Student: Which surface of the target does the binder cover?

Tutor: The target is a MoxR-like ATPase from Bacillota. The binder, a 70-residue minibinder, lies across its N-terminal helices and a stretch near its C-terminus, a partly hydrophobic surface with charged edges. All structures and binding effects here are inferred by computation, not observed.

Student: The target sequence is: MELNQIKDLMQRVKENIRKVIVGKDEIIDLLQIALISSGHVLLEDVPGTGKTLIAKAMAKSLDTSFKRIQFTPDLLPSDLSGINFFNQKESRFEFRPGPIFSNILLADEINRATPRTQSSLLECMEERQVTVDGETRMLKRPFMVVATQNPIDIQVHFRFPRHSLTVSL

The starting binder, our first baseline, is: MKKKTRKELREEMIDLALEMAYITYKLQYEHGIEDFDDVDFDDPEQKKYYERFDELVKRFNEAAKEFNKQ

The predicted pose of the binder on its target:
Amino acid sequence: MELNQIKDLMQRVKENIRKVIVGKDEIIDLLQIALISSGHVLLEDVPGTGKTLIAKAMAKSLDTSFKRIQFTPDLLPSDLSGINFFNQKESRFEFRPGPIFSNILLADEINRATPRTQSSLLECMEERQVTVDGETRMLKRPFMVVATQNPIDIQVHFRFPRHSLTVSL
Amino acid sequence: MKKKTRKELREEMIDLALEMAYITYKLQYEHGIEDFDDVDFDDPEQKKYYERFDELVKRFNEAAKEFNKQ
Repeated sequence: MELNQIKDLMQRVKENIRKVIVGKDEIIDLLQIALISSGHVLLEDVPGTGKTLIAKAMAKSLDTSFKRIQFTPDLLPSDLSGINFFNQKESRFEFRPGPIFSNILLADEINRATPRTQSSLLECMEERQVTVDGETRMLKRPFMVVATQNPIDIQVHFRFPRHSLTVSL
Repeated sequence: MKKKTRKELREEMIDLALEMAYITYKLQYEHGIEDFDDVDFDDPEQKKYYERFDELVKRFNEAAKEFNKQ
């Protein structure tokens, strides 16, 4: 795949998002930058900026899945990763995946959760996998987290795995 | 000296991210490298890609820092 083809795809995705979102080119560009570099984004953002709609529109434009989770003090690591439960009809344990099993995850107000739950998210982002009850499951590709906290002004903190960068287009 | 606008910084970051992604793609498909820790520095091409990628990350981080300052 040539770089010009990737750039054209990015522009088409941006134009699709702009059909439903007006005046948010900055956020659209930042999310696309993270996606093409296999990074993640932390936004210090003002509520009501339309980030949920933008992230959802981006996922739809790429035919990928979108999940949103609100971080709260009660949120547990298993709320991110998922659980095994017994299915009586099928007489077996079944895995119910958590929101981490998506292409684009919006994690709102991550600072409201405990350090344990925050660390669980960071580990998943770094390792691109999760282990539940001794079974390791790979996360989707592409996988991008858009996290938010304490909005003051829009500031962007990119997280790039130093050791790997995967293009998912 | 004239400062870059936020738009110019975003455009620079896009170009840097595209080149970083291209390098990763080349390492994966031409050398089977999925982790930069596995780069063979005795191979001149792999070394060149690694050093270029490291340079691009530094430039990207500088642009991102300036973008956040305004």

Mutations are always in the binder. What does Leu18→Ala/Ala64→Leu do? Leu18, in the first helix, packs against target Ile6, Lys7, Met10 and Ile36; Ala64, in the second, grazes Phe158.

Tutor: The predicted effect is positive, and this becomes the baseline. Ala18 keeps only target Lys7, Leu64 brushes Leu165, and binder Tyr22 gains Glu2. These contacts don't explain the improvement.

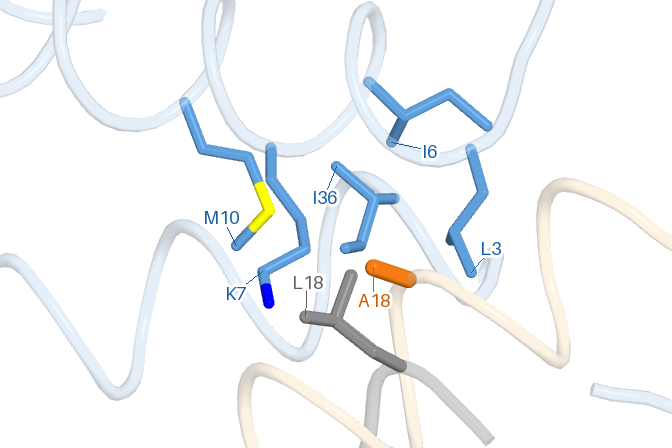
Leu18→Ala near target Ile6, Lys7, Met10 and Ile36, with the old side chain gray, the new one orange and target residues blue. The close-ups each come from a single predicted structure, whose polar contacts are dashed; the description keeps to bonds found in a majority of the models.

Student: And Arg10→Gln/Lys26→Gln/Asn68→Asp? Arg10 forms salt bridges with target Glu26 and Asp29, Lys26 skims Glu2, and Asn68 has no stable partner.

Tutor: The predicted effect is strongly negative. Gln10 hydrogen-bonds to target Asp29, while the other two make glancing contacts. Losing the positive charge beside two carboxylates is the likeliest cause.

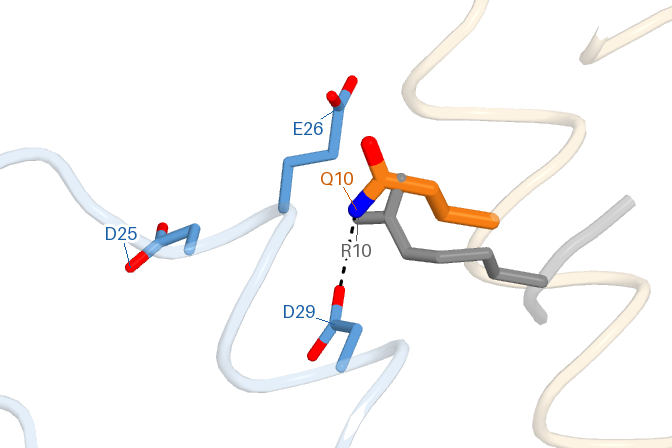
Arg10→Gln beside target Glu26 and Asp29.

Student: What about Ala18→Leu/Asn61→Ile/Asn68→Lys? Ala18 touches target Lys7, Asn61 grazes Leu165, and Asn68 is free.

Tutor: It is predicted to be neutral. Leu18 regains target Met10 and Ile36, Ile61 meets Leu165, and Lys68 hydrogen-bonds to Thr166's backbone. Binder Ile14 and Tyr25 lose contacts, perhaps offsetting those gains.

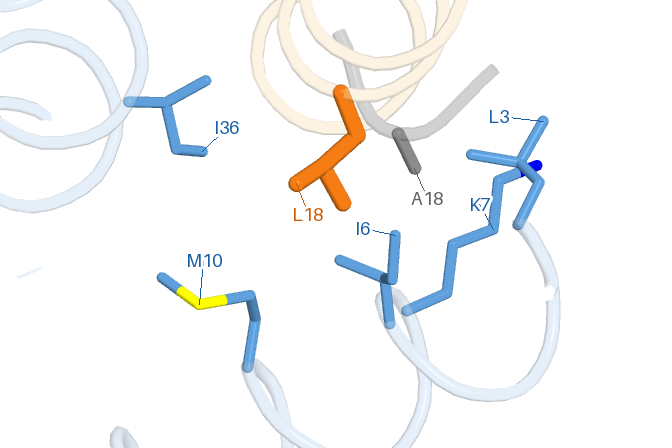
Ala18→Leu near target Lys7, Met10 and Ile36.

Student: Next is Ala17→Gly/Leu64→Met. Ala17 rests on target Ile33 and Ile36; Leu64 brushes Leu165.

Tutor: The prediction is essentially unchanged. Gly17 only skims target Ile36, but Met64 packs against Leu165 and binder Met13 reaches Ile33, which may compensate.

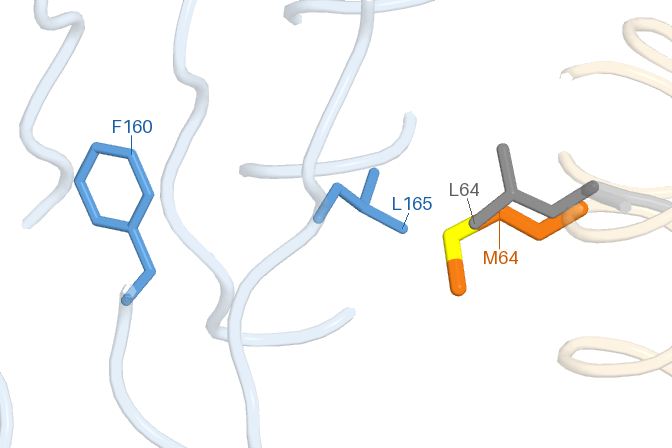
Leu64→Met near target Phe160 and Leu165.

Student: How does Ala21→Ile/Tyr22→Trp/Phe67→Ala fare? Ala21 touches target Ile36, Tyr22 covers Glu2, Leu3 and Ile6, and Phe67 lies against Glu26 and Leu30.

Tutor: A large negative effect is predicted. Ile21 adds target Phe160 and Trp22 keeps the same partners, but Ala67 loses contact and binder Arg10 loses its Glu26 bridge. Either loss could contribute.

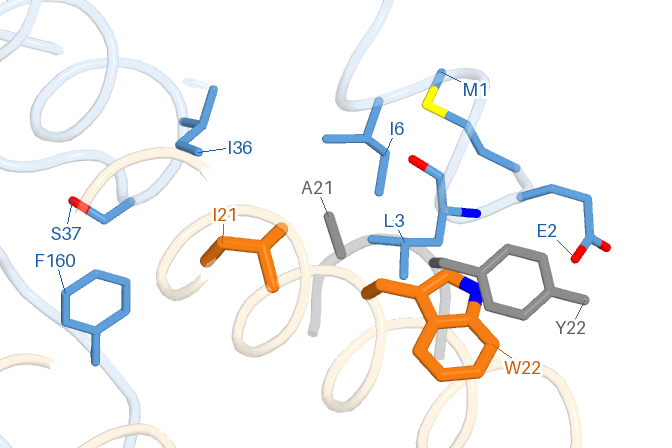
Tyr22→Trp and Ala21→Ile near target Leu3, Ile6, Ile36 and Phe160.

Student: And Arg10→Lys/Ile14→Arg/Leu64→Tyr? Arg10 holds the two target acids, Ile14 packs against Met10, Asp29 and Ile33, and Leu64 brushes Leu165.

Tutor: The predicted effect is strongly negative, with no reliable placement of the binder and so no contacts to read. A charge at 14 plausibly suits its largely hydrophobic surroundings poorly.

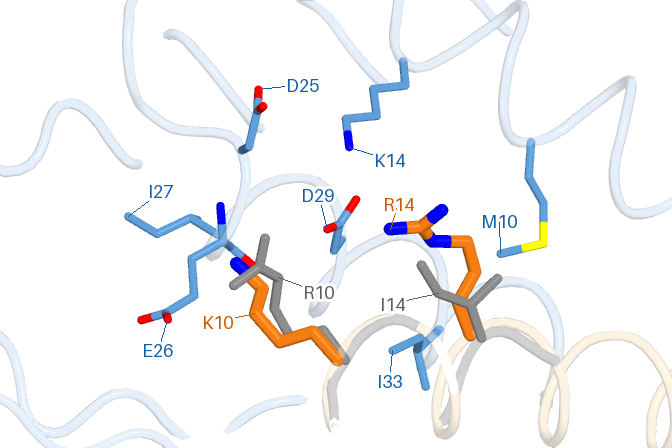
Arg10→Lys and Ile14→Arg, overlaid on the earlier pose, near target Met10, Glu26, Asp29 and Ile33.

Student: What of Tyr25→Leu/Phe67→Met? Tyr25 lies on target Met1 and hydrogen-bonds to its backbone; Phe67 touches Glu26 and Leu30.

Tutor: The predicted effect is neutral. Leu25 grazes target Met1 and Ile6, and Met67 retains Leu30. Neither aromatic ring appears essential.

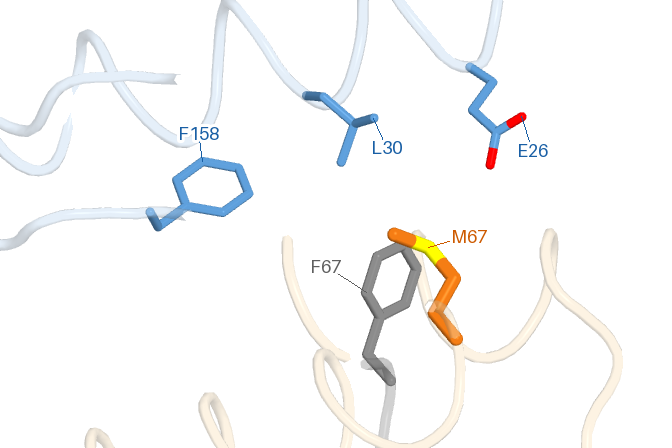
Phe67→Met beside target Glu26 and Leu30.

Student: Then Ala17→Leu/Tyr25→Phe, where Ala17 meets target Ile33 and Ile36 and Tyr25 bonds to Met1?

Tutor: This one is predicted to be negative. Leu17 adds target Ser37, Phe25 touches Met1 and Ile6 without the hydrogen bond, and binder Arg10 loses its Glu26 bridge. Bulk at 17 may nudge the helix out of position.

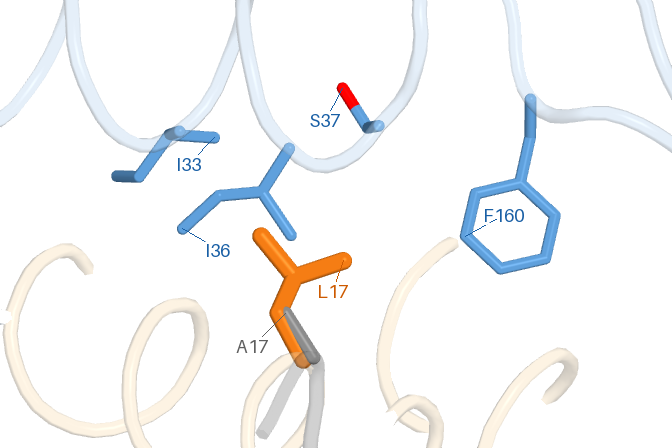
Ala17→Leu against target Ile33, Ile36 and Ser37.

Student: What happens with Arg6→Asp/Arg10→Met? Both arginines pair with target Glu26, and Arg10 also with Asp29.

Tutor: The predicted effect is large and negative. Binder Met10 packs against the acids but cannot form salt bridges, and Asp6 sits near target Glu26, probably replacing attraction with repulsion.

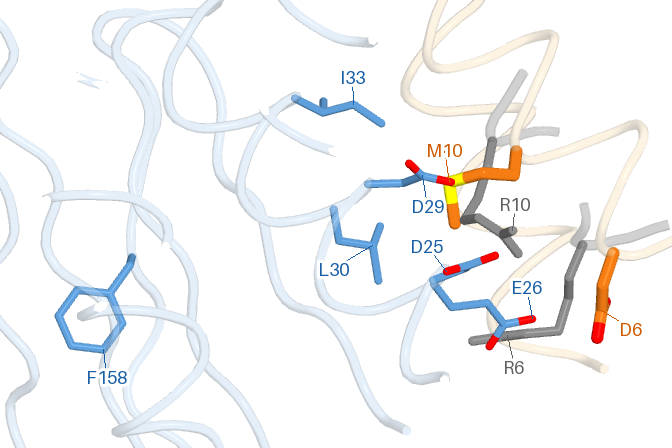
Arg10→Met and Arg6→Asp near target Glu26, Asp29 and Leu30.

Student: And Arg10→Glu/Ala21→Val/Asn68→Leu? Arg10 bridges the target acids, Ala21 touches Ile36, and Asn68 has no lasting contact.

Tutor: Strongly negative again in the prediction, and the binder's position is uncertain. Glu10 would bring another carboxylate to an acidic patch, a likely source of repulsion.

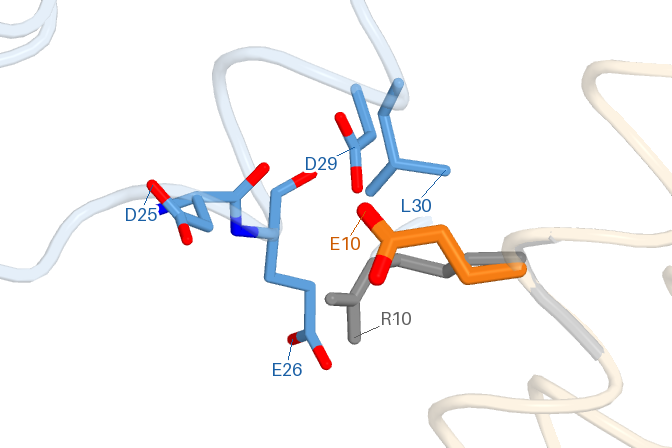
Arg10→Glu, overlaid on the earlier pose, near target Asp25, Glu26 and Asp29.

Student: How about Phe53→Val/Leu64→Met, in the second helix? Phe53 has no steady partner, and Leu64 skims target Leu165.

Tutor: No real change is predicted. Val53 meets target Pro161 and Met64 reaches Phe158 and Val167, while binder Phe67 loses Leu30. This region seems to accept alternative packing.

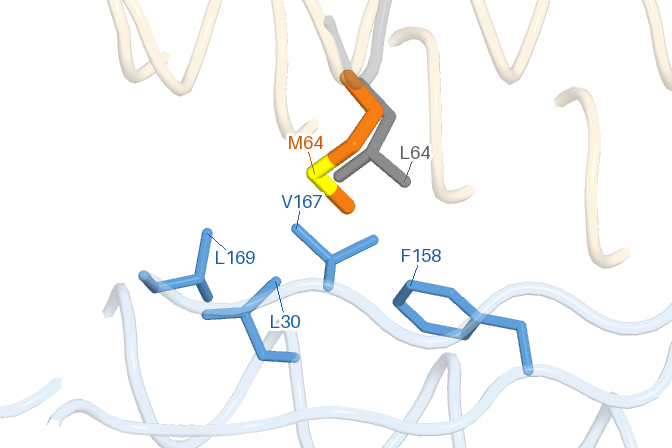
Leu64→Met near target Phe158 and Val167, with the old binder overlaid on the new pose.

Student: And Tyr25→Leu/Leu64→Ala, changing the contacts with target Met1 and Leu165?

Tutor: The predicted effect is neutral, though the pose shifts. Leu25 packs against target Met1 and Ile6, Ala64 grazes Phe158, and binder Asn68 hydrogen-bonds to Val156's backbone. Leu64 looks dispensable here.

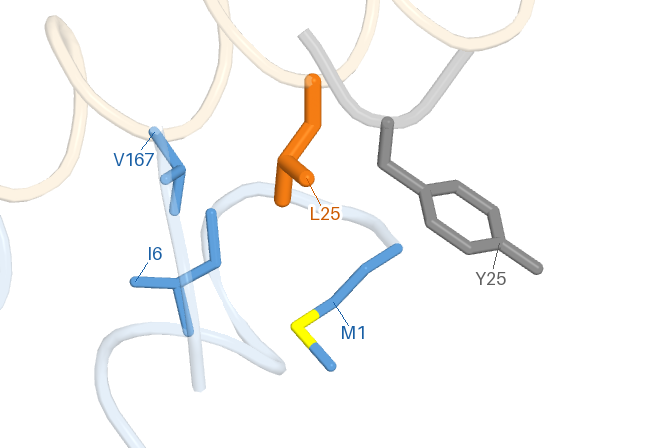
Tyr25→Leu beside target Met1 and Ile6.

Student: What about Ile14→Phe/Ala17→Gly/Ala21→Leu? Ile14 touches target Met10, Asp29 and Ile33; both alanines touch Ile36, and Ala17 also Ile33.

Tutor: The predicted effect is positive, giving a new baseline. Phe14 spans target Lys7, Met10, Ile33 and Ile36, Leu21 reaches Ile6 and Ile36, and Gly17 hardly makes contact. Two larger side chains flanking a tiny one may fill this hydrophobic patch better, though the credit can't be divided.

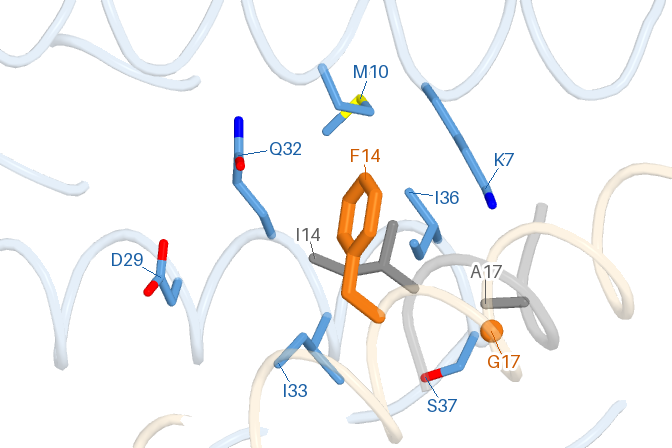
Ile14→Phe and Ala17→Gly against target Lys7, Met10, Ile33 and Ile36.

Student: From there, Arg6→Met/Leu21→Val? Arg6 pairs with target Glu26, and Leu21 touches Ile6 and Ile36.

Tutor: A strongly negative effect is predicted. Met6 loses contact, while Val21 keeps both partners. The missing salt bridge is a suspect, as is valine's smaller, beta-branched shape, which suits helices less.

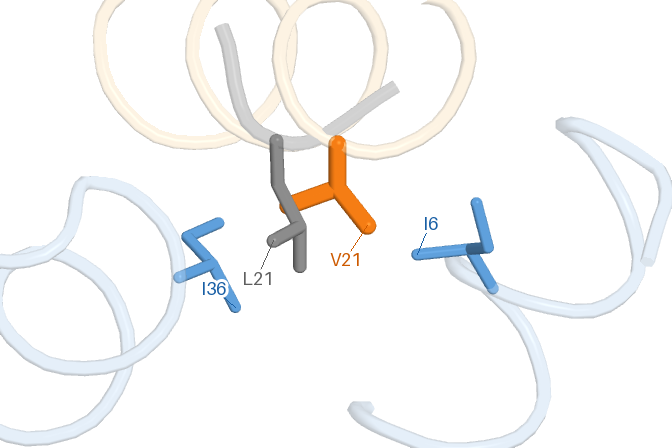
Leu21→Val beside target Ile6 and Ile36.

Student: And Arg10→Thr/Phe14→Leu/Asn68→Ile? Arg10 now touches target Leu30 besides the acids, Phe14 covers the patch around Ile33, and Asn68 is free.

Tutor: The predicted effect is sharply negative. Thr10 touches only target Ile33, Leu14 trades Lys7 and Ile36 for Asp29 and Gln32, and Ile68 finds Val167. The lost salt bridges probably weigh heavily.

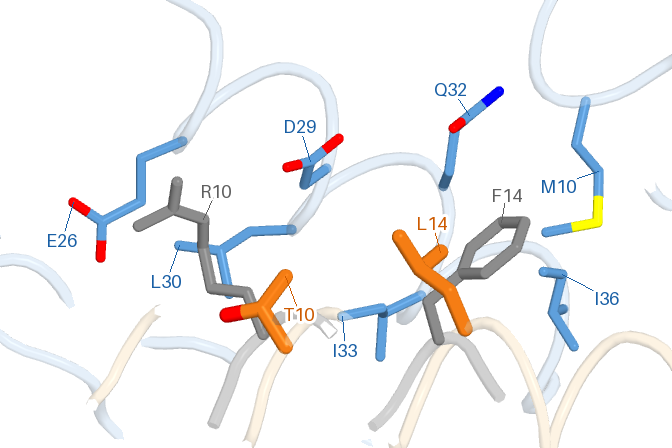
Phe14→Leu and Arg10→Thr near target Glu26, Asp29, Ile33 and Ile36.

Student: What does Arg10→Tyr/Glu19→Lys do? Arg10 bridges target Glu26 and Asp29; Glu19 skims Leu3.

Tutor: It too has a large negative predicted effect. Tyr10 packs against target Asp29 and Ile33, and Lys19 against Leu3. Bulk apparently cannot replace charge pairing.

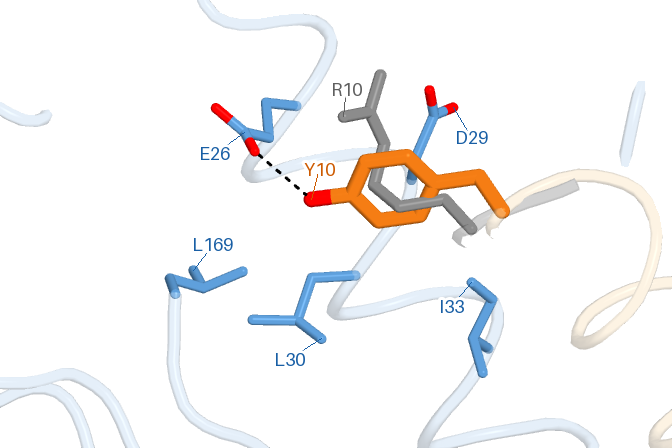
Arg10→Tyr near target Glu26, Asp29 and Ile33.

Student: And Arg10→Lys/Asp15→Tyr/Phe36→Asp? Arg10 pairs with the target acids, Asp15 with Lys7, and Phe36, in the binder's loop, rests on Pro161.

Tutor: The prediction is strongly negative. Lys10 keeps both salt bridges, but Tyr15 swaps its bridge to target Lys7 for a hydrogen bond, and Asp36 loses Pro161. Those losses may be responsible, or lysine may substitute imperfectly for arginine.

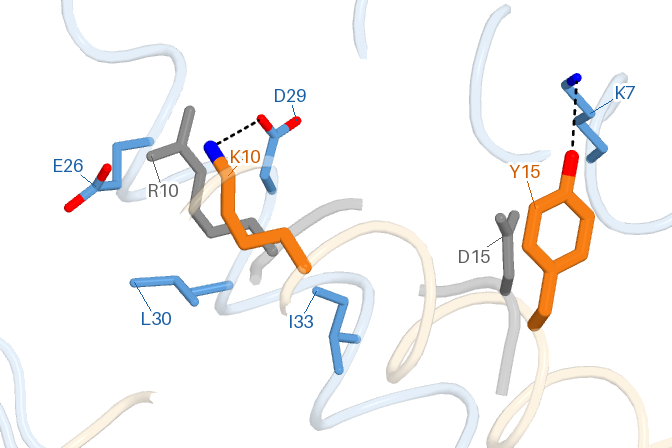
Arg10→Lys and Asp15→Tyr near target Lys7, Glu26 and Asp29.

Student: How does Ala18→Glu/Met20→Val/Leu21→Ile fare? Ala18 touches target Lys7, Met20 touches Ser37 and Phe160, and Leu21 touches Ile6 and Ile36.

Tutor: The predicted effect is negative by a wide margin. Glu18 lies against target Ile6 and Lys7 without a salt bridge, Val20 loses Ser37, and Ile21 adds Leu169. A charge beside hydrophobic residues and two beta-branched side chains in the helix could both hurt.

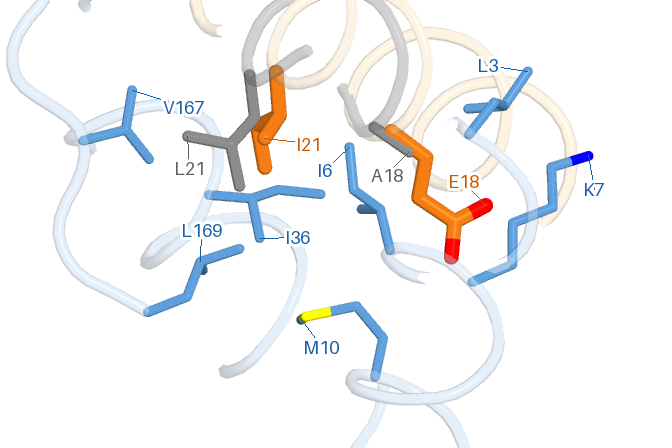
Ala18→Glu and Leu21→Ile near target Ile6, Lys7 and Ile36.

Student: And Phe53→Pro/Leu64→Ile? In this baseline, Phe53 packs against target Pro161 and Leu64 against Phe158.

Tutor: A negative effect is predicted. Pro53 loses contact, and Ile64 moves to target His163 and Leu165. Proline may distort the second helix, outweighing new salt bridges from binder Glu34 and Asp35.

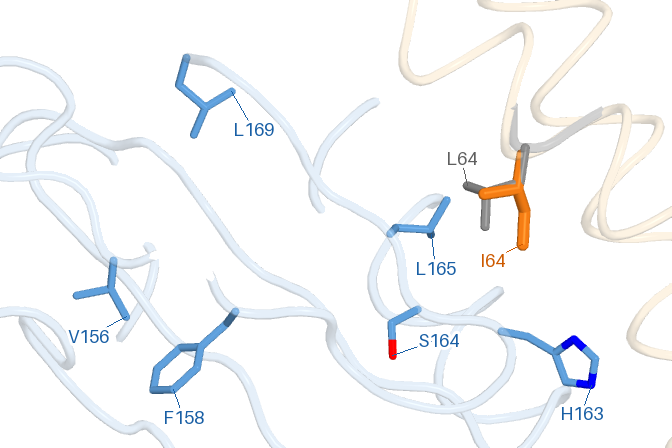
Leu64→Ile near target Phe158, His163 and Leu165.

Student: Which design is best overall?

Tutor: The one carrying Ile14→Phe/Ala17→Gly/Leu18→Ala/Ala21→Leu/Ala64→Leu, predicted to be far better than the start, with a confidently modelled interface. Its sequence is: MKKKTRKELREEMFDLGAEMLYITYKLQYEHGIEDFDDVDFDDPEQKKYYERFDELVKRFNEALKEFNKQ

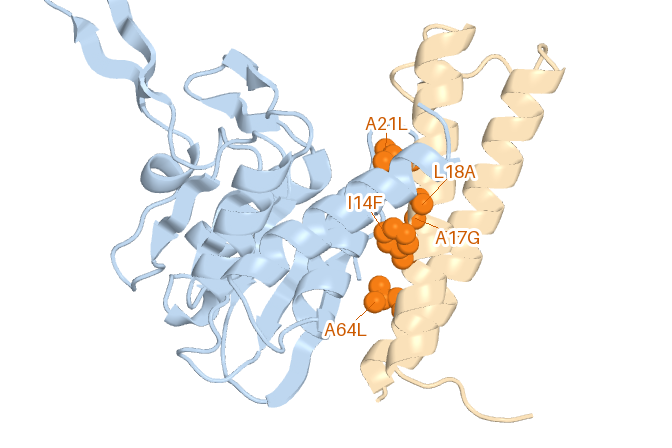
The final complex, target pale blue and binder pale orange, with side chains that differ from the start as orange spheres.

Student: So what does this target want from a binder?

Tutor: The predictions favor arginines at binder positions 6 and 10, facing target Glu26 and Asp29. Every variant replacing either does far worse, although always alongside other mutations. Over target Ile6, Met10, Ile33 and Ile36, they favor Phe14 and Leu21 with a small residue at 17. Binder Asp15 pairs with target Lys7, while Met20 and Phe60 cover Phe160. Binder positions 25, 64 and 67 tolerate some other hydrophobic side chains. The predictions discourage acids facing the acidic patch, charges at 14 or 18, valine or isoleucine at 21, and proline in the second helix.